Side-chain changes in a nanobody against a ferric siderophore reductase

The starting design was a nanobody (VHH) that sat across several strands and loops of its target, an NADPH-dependent ferric siderophore reductase from Gammaproteobacteria. All structures and outcomes here were computed, so they are plausible predictions that no measurement has confirmed.

The target: MIRLFRSRELPGETQAPVIEQVRHELRMRRLRVKDRQQLTPNMIRIVLEGDDLKGFTSQSPDDHVKVFLPQVSGEPAKRDYTPRRFDAQNNELTLDFAVHDAGPATAWAMLAQPGDWIDIGGPRASQKISGDIRHWLLIGDETALPAIARRIEELGNDDQVTALVSIAEDGDQQTFSSRAVLDSHWLTRESSARTDAIIEHLNSLALPPQTFCWIAGESSMVRSVRQYLLNERGISKPWIKASGYWKEGHADSAEHNL

The starting nanobody: EVQLVESGGGVVQPGGSLRLSCAASGFTLGEYIMYWYRQAAGIERELIASISSEGIKMYVDSVKGRFTISRDNSENTMYLQMNSLRAEDTGLYYCARIYLDYGFDGFFYFYWGQGTLVTVSS

Structure prediction before any mutation:
């Protein structure tokens, strides 16, 4: 390799993103609903509280806790949710529930009242992303919004972030709290066009060097958008993190997947 | 090794009472959420009551007001006081503890006891 040695043309080596897994003590916690808020037409915010949150930790915006939901018979259903906000001083944990199916978690959140109890487990681990990231591209649907919003809140003044969010209706838009330079794009769905609308919009976006692409939501959308970024936009694998949170048309599988 | 041993079942008339015990060994019962389940013939096990490590109790609607879950941490034992028993309360009663194993997909296991039989009949 012939190294370029002109000082102004030798920027520091770009560190590709590294994802470090930090494990946490895994335990079940029984928490009380402190507050329930209809955040948007399709998003319900639940604030949970209790002394059992002592020792709770979540170090990454896309961590998951398991919410355990009693069923009429059989073992509890379990679903993964983002710890949207944790207030260690007051022992309060906020979870945002996207209303995107008729599953038991959605049903519980729609009926929850202050004083109700719920069991959660985890998070198992945090995946901490580091590297020479200059731009965050956050792509998702309502199920990814809690993690997207938390990522934006945790970025600093020197960060740039683009959020591209597929939502069911215009009223589902949220205002993000950001110190970073933020560019938000909200795509209201026509019933069958989620993936195509996201990809069409991405075609119009510049993706500067050192863009980290974070994608979450419905599994087939996530898979297609990931493939598009790899094959059509030249993004290399270390610069993409993609997670399927649920799967369209599989109510039982959706219980299984997130 | 984790073991759960239920006792206290028997035959009782409608309106009667029974007290079930779940003796735990191999772990400290008060550090976990503990559960009572029951199983009627031909039906899956159903949750009926649970108690958290902090003593917070939950009941399904069908037993609320009639059953009381409790524990004695010094005896490492959980109890279920069953009052105003009905024929539909007949079944095999199990205590349980959840163990979380964070494998690739994340899942949980129950540690079960062998069960104690409750029969409510005239």
């Amino acid at each position: 390799m012939i190294r370029l040695f002109r000082s102004r043309e030798l920027p520091g080596e770009t560190q590709a993103p590294v994802i470090e897994q930090v494990r946490h003590e895994l335990r079940m916690r029984r928490l009380r609903v402190k507050d329930r808020q209809q955040l948007t037409p399709n998003m319900i915010r639940i604030v949970l509280e209790g002394d059992d949150l002592k020792g709770f930790t979540s170090q990454s915006p896309d961590d998951h806790v398991k919410v355990f939901l009693p069923q009429v018979s059989g073992e509890p259903a379990k679903r993964d949710y983002t710890p949207r906000r944790f207030d260690a001083q007051n022992n309060e944990l906020t979870l945002d529930f996207a209303v995107h199916d008729a599953g038991p978690a959605t049903a519980w959140a729609m009926l929850a009242q202050p004083g109700d109890w719920i069991d959660i487990g985890g998070p198992r681990a945090s995946q901490k992303i580091s590297g020479d990231i200059r731009h965050w591209l956050l792509i998702g649907d309502e199920t990814a919004l809690p993690a997207i919003a938390r990522r934006i809140e945790e970025l600093g003044n020197d960060d740039q972030v683009t959020a591209l969010v597929s939502i069911a209706e215009d009223g589902d838009q949220q205002t993000f709290s950001s110190r970073a330079v933020l560019d938000s794009h909200w795509l209201t769905r026509e019933s069958s066009a989620r993936t195509d609308a996201i990809i069409e919009h991405l075609n119009s976006l510049a993706l500067p060097p050192q863009t980290f692409c974070w994608i979450a939501g419905e599994s087939s959308m996530v898979r297609s958008v990931r493939q598009y970024l790899l094959n059509e936009r030249g993004i290399s694998k270390p610069w993409i993190k993609a997670s399927g949170y649920w799967k369209e048309g599989h109510a039982d599988s959706a219980e299984h997947n997130l | 090794e984790v073991q759960l041993v239920e006792s206290g079942g028997g035959v009782v008339q409608p309106g009667g009472s029974l007290r079930l015990s779940c003796a735990a060994s191999g772990f400290t019962l008060g550090e976990y959420i503990m559960y009572w389940y029951r199983q009627a013939a031909g039906i899956e096990r159903e949750l009926i009551a649970s108690i958290s490590s902090e003593g917070i109790k939950m009941y399904v609607d069908s037993v609320k007001g009639r059953f009381t879950i409790s524990r004695d941490n010094s005896e490492n034992t959980m109890y279920l006081q069953m009052n105003s028993l009905r024929a539909e309360d007949t079944g095999l009663y199990y205590c349980a503890r959840i163990y979380l194993d964070y494998g690739f997909d994340g899942f949980f296991y129950f540690y079960w006891g062998q069960g104690t039989l409750v029969t409510v009949s005239s």

Numbering ran sequentially along each chain, not by an antibody scheme. The binder's CDR2 gathered around target R30, with I33 of CDR1 alongside. CDR3 covered target L26 to M28 and reached F68, K78 and R124. At the target loop holding G74 to P76, binder F110 supplied packing and framework R45 made a backbone hydrogen bond. This design was the first baseline, and each mutant was compared with the best design up to that point.

1. L100Y, in CDR3, ranked lower than the baseline. The leucine had rested against target L26, R27 and M28, whereas the mutant could not be placed with confidence. A long ring with a polar tip may have been too bulky there, and leucine stayed.

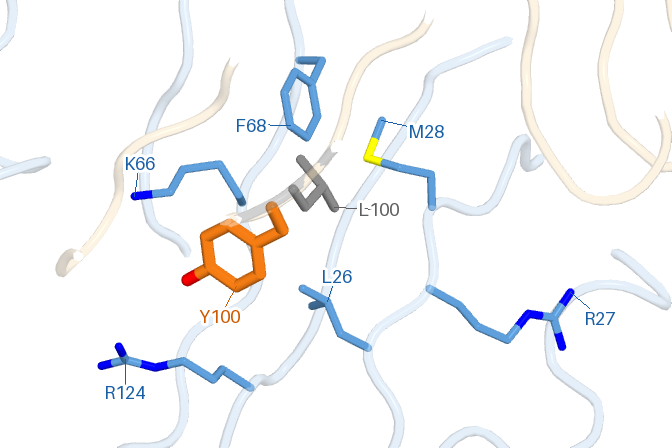
L100Y near target L26, R27 and M28, with the old side chain gray, the new one orange and target residues blue. Dashes in these pictures mark polar contacts in a single prediction; the discussion ignores those that don't recur across predictions.

2. With F110R, also in CDR3, predicted affinity fell. The phenylalanine had lain against target E75 and P76, and no reliable pose emerged without it. Aromatic rings stack well on proline, which a flexible, charged arginine probably could not imitate.

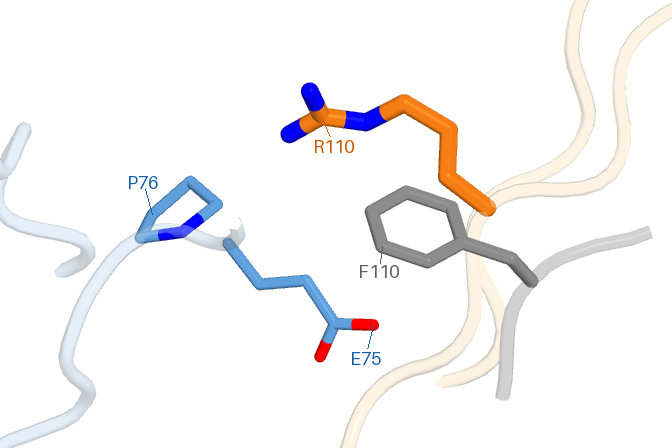
F110R beside target E75 and P76.

3. S50W, in CDR2, was predicted to bind worse. The serine had hydrogen-bonded to target R30. The mutant's placement was uncertain, but tryptophan removed the hydroxyl and plausibly crowded the arginine around which CDR2 was arranged.

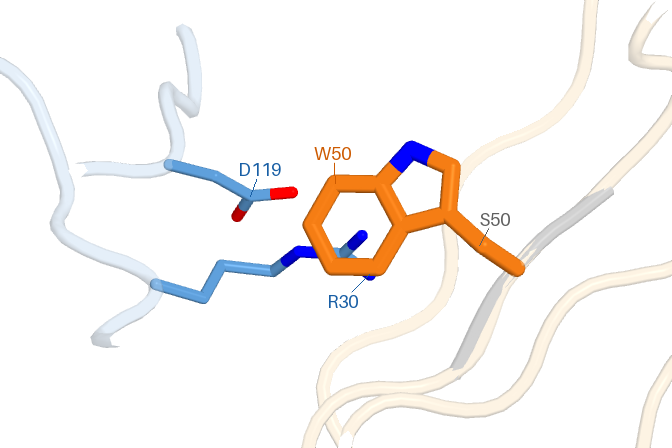
S50W laid onto the baseline pose, with target R30 and D119.

4. F107W, in CDR3, ranked higher. The phenylalanine had made no lasting contact, while tryptophan reached target L26, K66, G121, G122 and R124. Its broader ring probably suited the exposed glycine backbone and the aliphatic stems of lysine and arginine. Although binder L100 lost its contact with target M28, this mutant became the baseline.

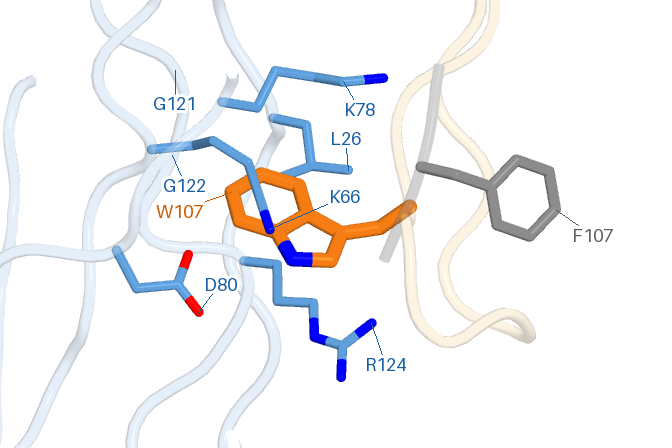
F107W among target L26, K66, G121, G122 and R124.

5. L100E was far inferior by the score. In the new baseline the leucine touched target L26, and the mutant had no dependable pose. Setting a carboxylate against that hydrophobic neighbour likely carried a heavy cost in lost hydration.

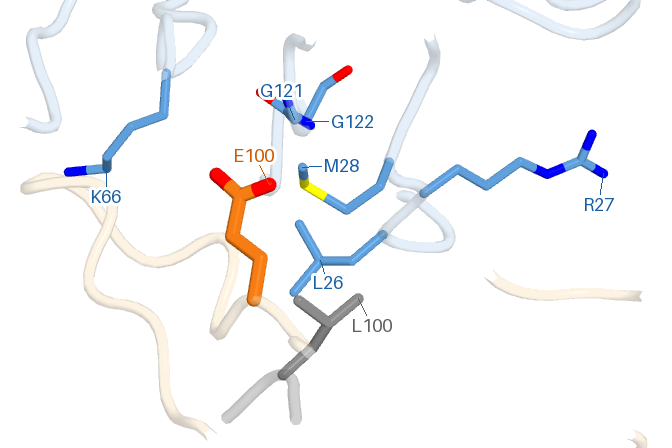
L100E laid onto the baseline pose, with target L26, R27 and M28.

6. S52K, in CDR2, made predicted affinity fall sharply. The small serine had fitted against target R30. The model could not settle on an arrangement for the mutant, but a long, positive side chain next to arginine suggested both crowding and repulsion.

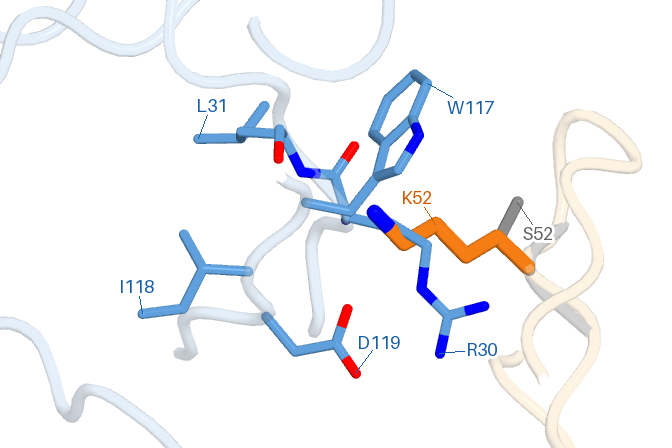
S52K overlaid on the baseline pose, with target R30, W117 and D119.

7. I33T, in CDR1, ranked far lower. Isoleucine had spanned the target's strand residues M28, R30 and D119, and the threonine version could not be positioned reliably. Threonine kept the branched shape but was smaller and polar, so the missing hydrophobic surface was the likely cause.

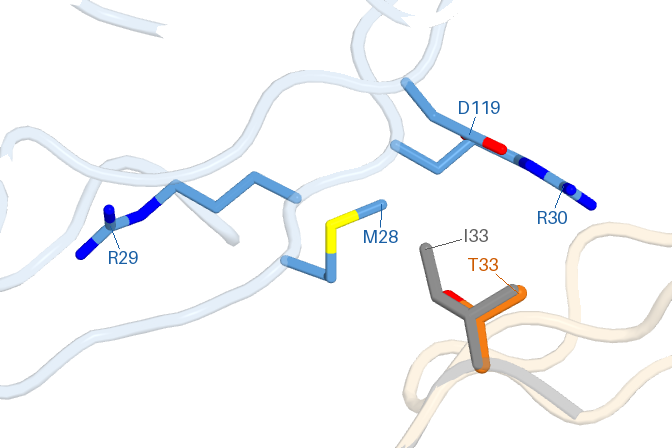
I33T overlaid on the baseline pose, with target M28, R30 and D119.

8. F110R, now on the baseline carrying W107, was predicted to bind far worse. It again removed the ring from target E75 and P76 and left the pose in doubt. The added packing from binder W107 apparently could not substitute for that contact.

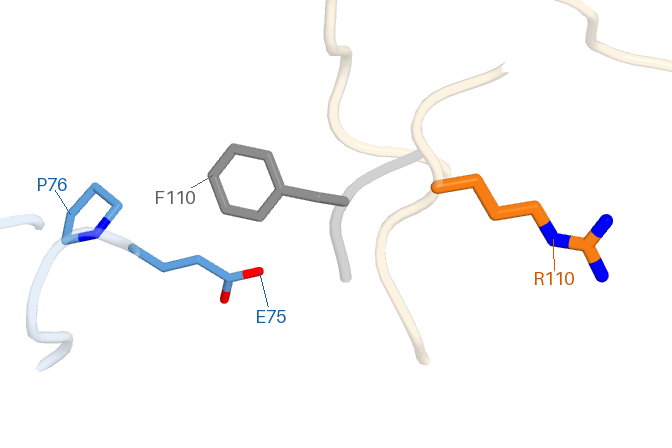
F110R laid onto the baseline pose, with target E75 and P76.

9. Y102V, in CDR3, was inferior by the score. The tyrosine had leaned on target R23, L26 and R124 and hydrogen-bonded to the backbone of H24 and L26. The mutant gave no trustworthy structure, but a short valine without a hydroxyl seemed unlikely to do both jobs. Tyrosine was retained.

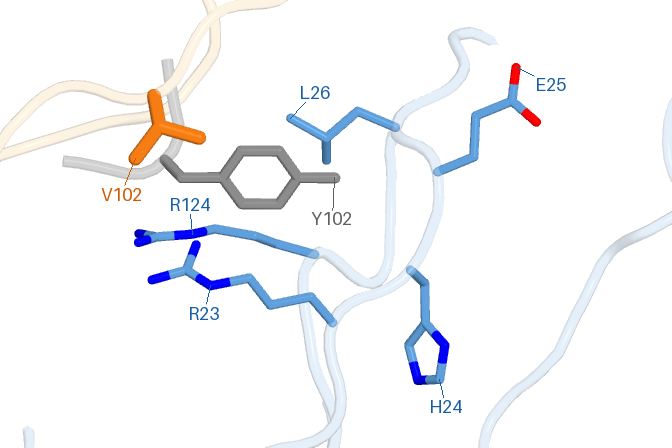
Y102V near target R23, H24, L26 and R124.

10. After F104S, in CDR3, predicted affinity rose. Both residues bonded to target R124 through their own backbone, so that link needed no ring. Binder W107 gained contacts with target V65 and P123, while binder E54 lost its bond to target D52 and binder I98 left target F68. A small polar residue may have let the loop settle more closely, and the change was kept.

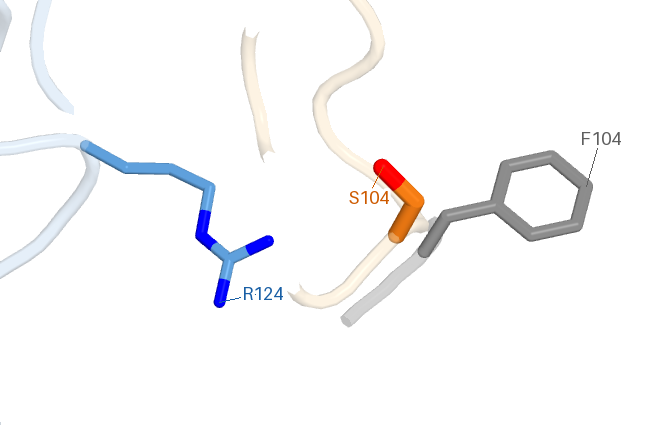
F104S beside target R124.

11. E54Y, in CDR2, ranked lower. The glutamate had sat against target D52 despite their shared negative charge. Tyrosine removed that pairing and touched both D51 and D52 on the target helix, but binder W107 lost target V65 and P123. That distant loss may have outweighed any local relief, and glutamate stayed.

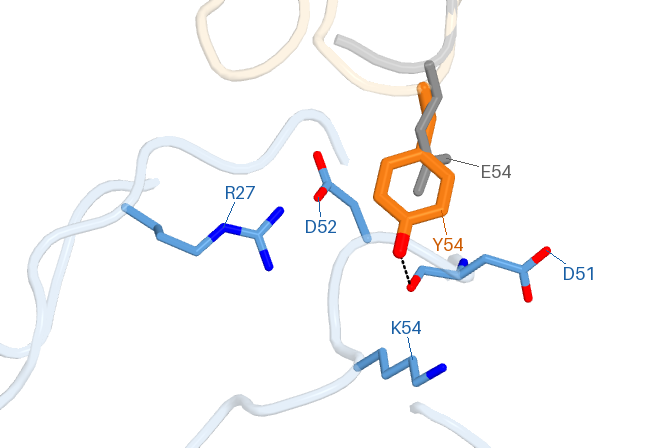
E54Y near target D51 and D52.

12. Y99L, in CDR3, was superior by the score and was carried forward. Neither residue made a persistent contact with the target, and the only difference elsewhere was that binder Y102 lost its packing against target R23. The contacts did not explain this gain.

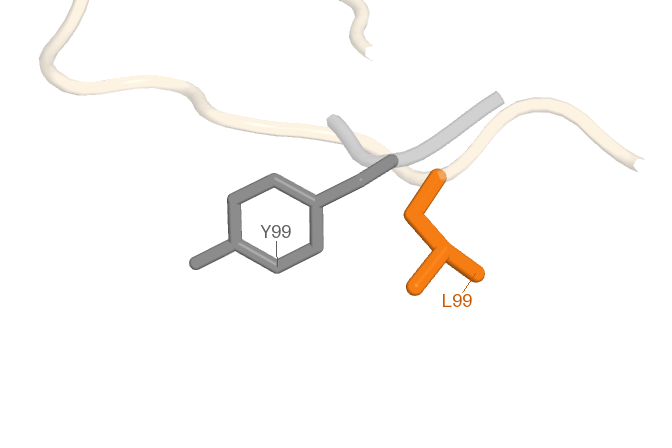
Y99L, with no target residue close enough to be drawn.

13. M58I+G103D was predicted to bind better. In CDR2, isoleucine lay against target R30 and W117, as methionine had. In CDR3, glycine had grazed target R124, and aspartate brushed both R23 and R124, perhaps with some charge attraction. Binder Y35 gained a hydrogen bond to target D119, while binder Y102 regained target R23 and traded its bond to the L26 backbone for one to that of R124. Both changes entered the baseline, and neither could be credited alone.

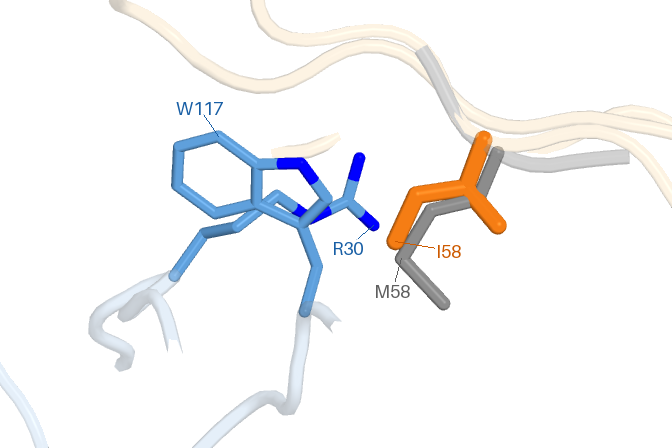
M58I beside target R30 and W117.

14. L100P raised predicted affinity. Proline preserved the contact with target L26, binder I33 picked up packing against target D119, and binder Y102 switched its bond from the backbone of target R124 back to that of L26. Unlike tyrosine or glutamate, proline was compact and nonpolar, and it may also have stiffened CDR3 in a suitable shape. It joined the baseline.

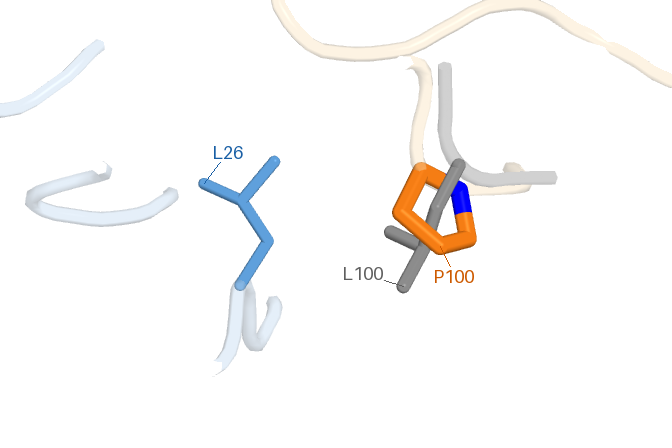
L100P beside target L26.

15. F110R ranked far lower on this baseline as well. Here arginine formed a salt bridge with target E75 but gave up P76. Hydrogen bonds also disappeared between binder E44 and target S73, binder E54 and target D52, and binder F108 and target K78. The charge pair apparently could not repay the loss of the ring.

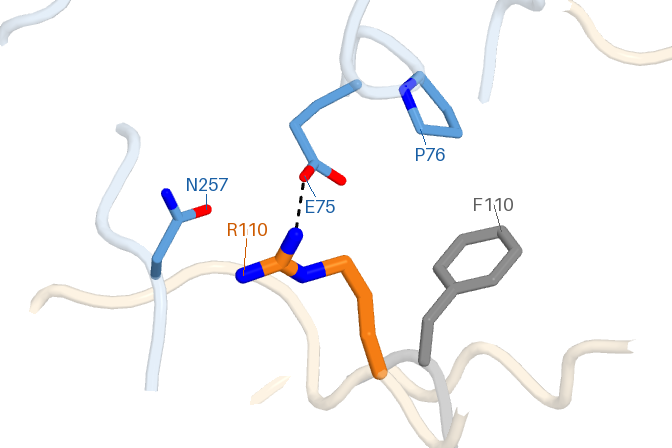
F110R with target E75, P76 and N257.

16. F110W was predicted to bind worse. Tryptophan still covered target E75 and P76, but binder I33 lost target D119, and the hydrogen bonds from binder E44 and G106 to target S73 and K78, respectively, were gone. The larger ring may have nudged the nanobody out of position, so phenylalanine stayed.

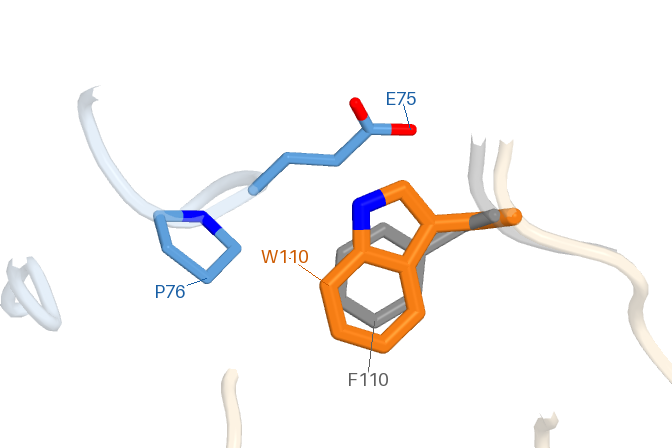
F110W beside target E75 and P76.

The best design overall was mutant 14, which carried M58I+Y99L+L100P+G103D+F104S+F107W. It ranked far higher than the start, and its interface was modelled with confidence.

Its sequence: EVQLVESGGGVVQPGGSLRLSCAASGFTLGEYIMYWYRQAAGIERELIASISSEGIKIYVDSVKGRFTISRDNSENTMYLQMNSLRAEDTGLYYCARILPDYDSDGWFYFYWGQGTLVTVSS

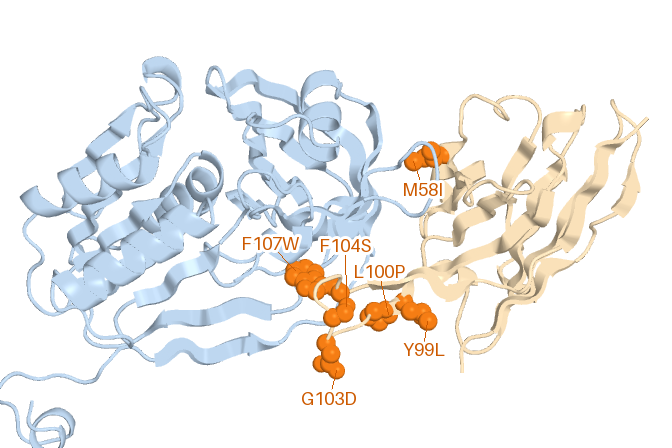
The whole final complex, with the target pale blue, the binder pale orange and side chains that differ from the start as orange spheres.

What the predictions favored against this target was a CDR3 with aromatic side chains in particular places. Tryptophan at 107 covered the target surface around L26, K66 and G122 to R124. Tyrosine at 102 combined packing with hydrogen bonding to the target backbone, and phenylalanine at 110 suited target E75 and P76 better than arginine or tryptophan did. Binder F108 also packed broadly, though it was never varied. Between these anchors, smaller residues were preferred: leucine at 99, proline at 100 and serine at 104.

Around target R30, the predictions favored hydrophobic isoleucine at binder position 33 and small serines at 50 and 52, with nonpolar residues at 56 and 58 lying against target W117. Binder I58 and D103 were supported only as a pair. The changes to avoid were bulk or positive charge beside target R30, a small polar residue at 33, a charge or large aromatic ring at 100, and a short side chain at 102. Charge matching alone was a poor guide, since both removing a like-charge pair at 54 and adding a salt bridge at 110 came with lower predicted affinity.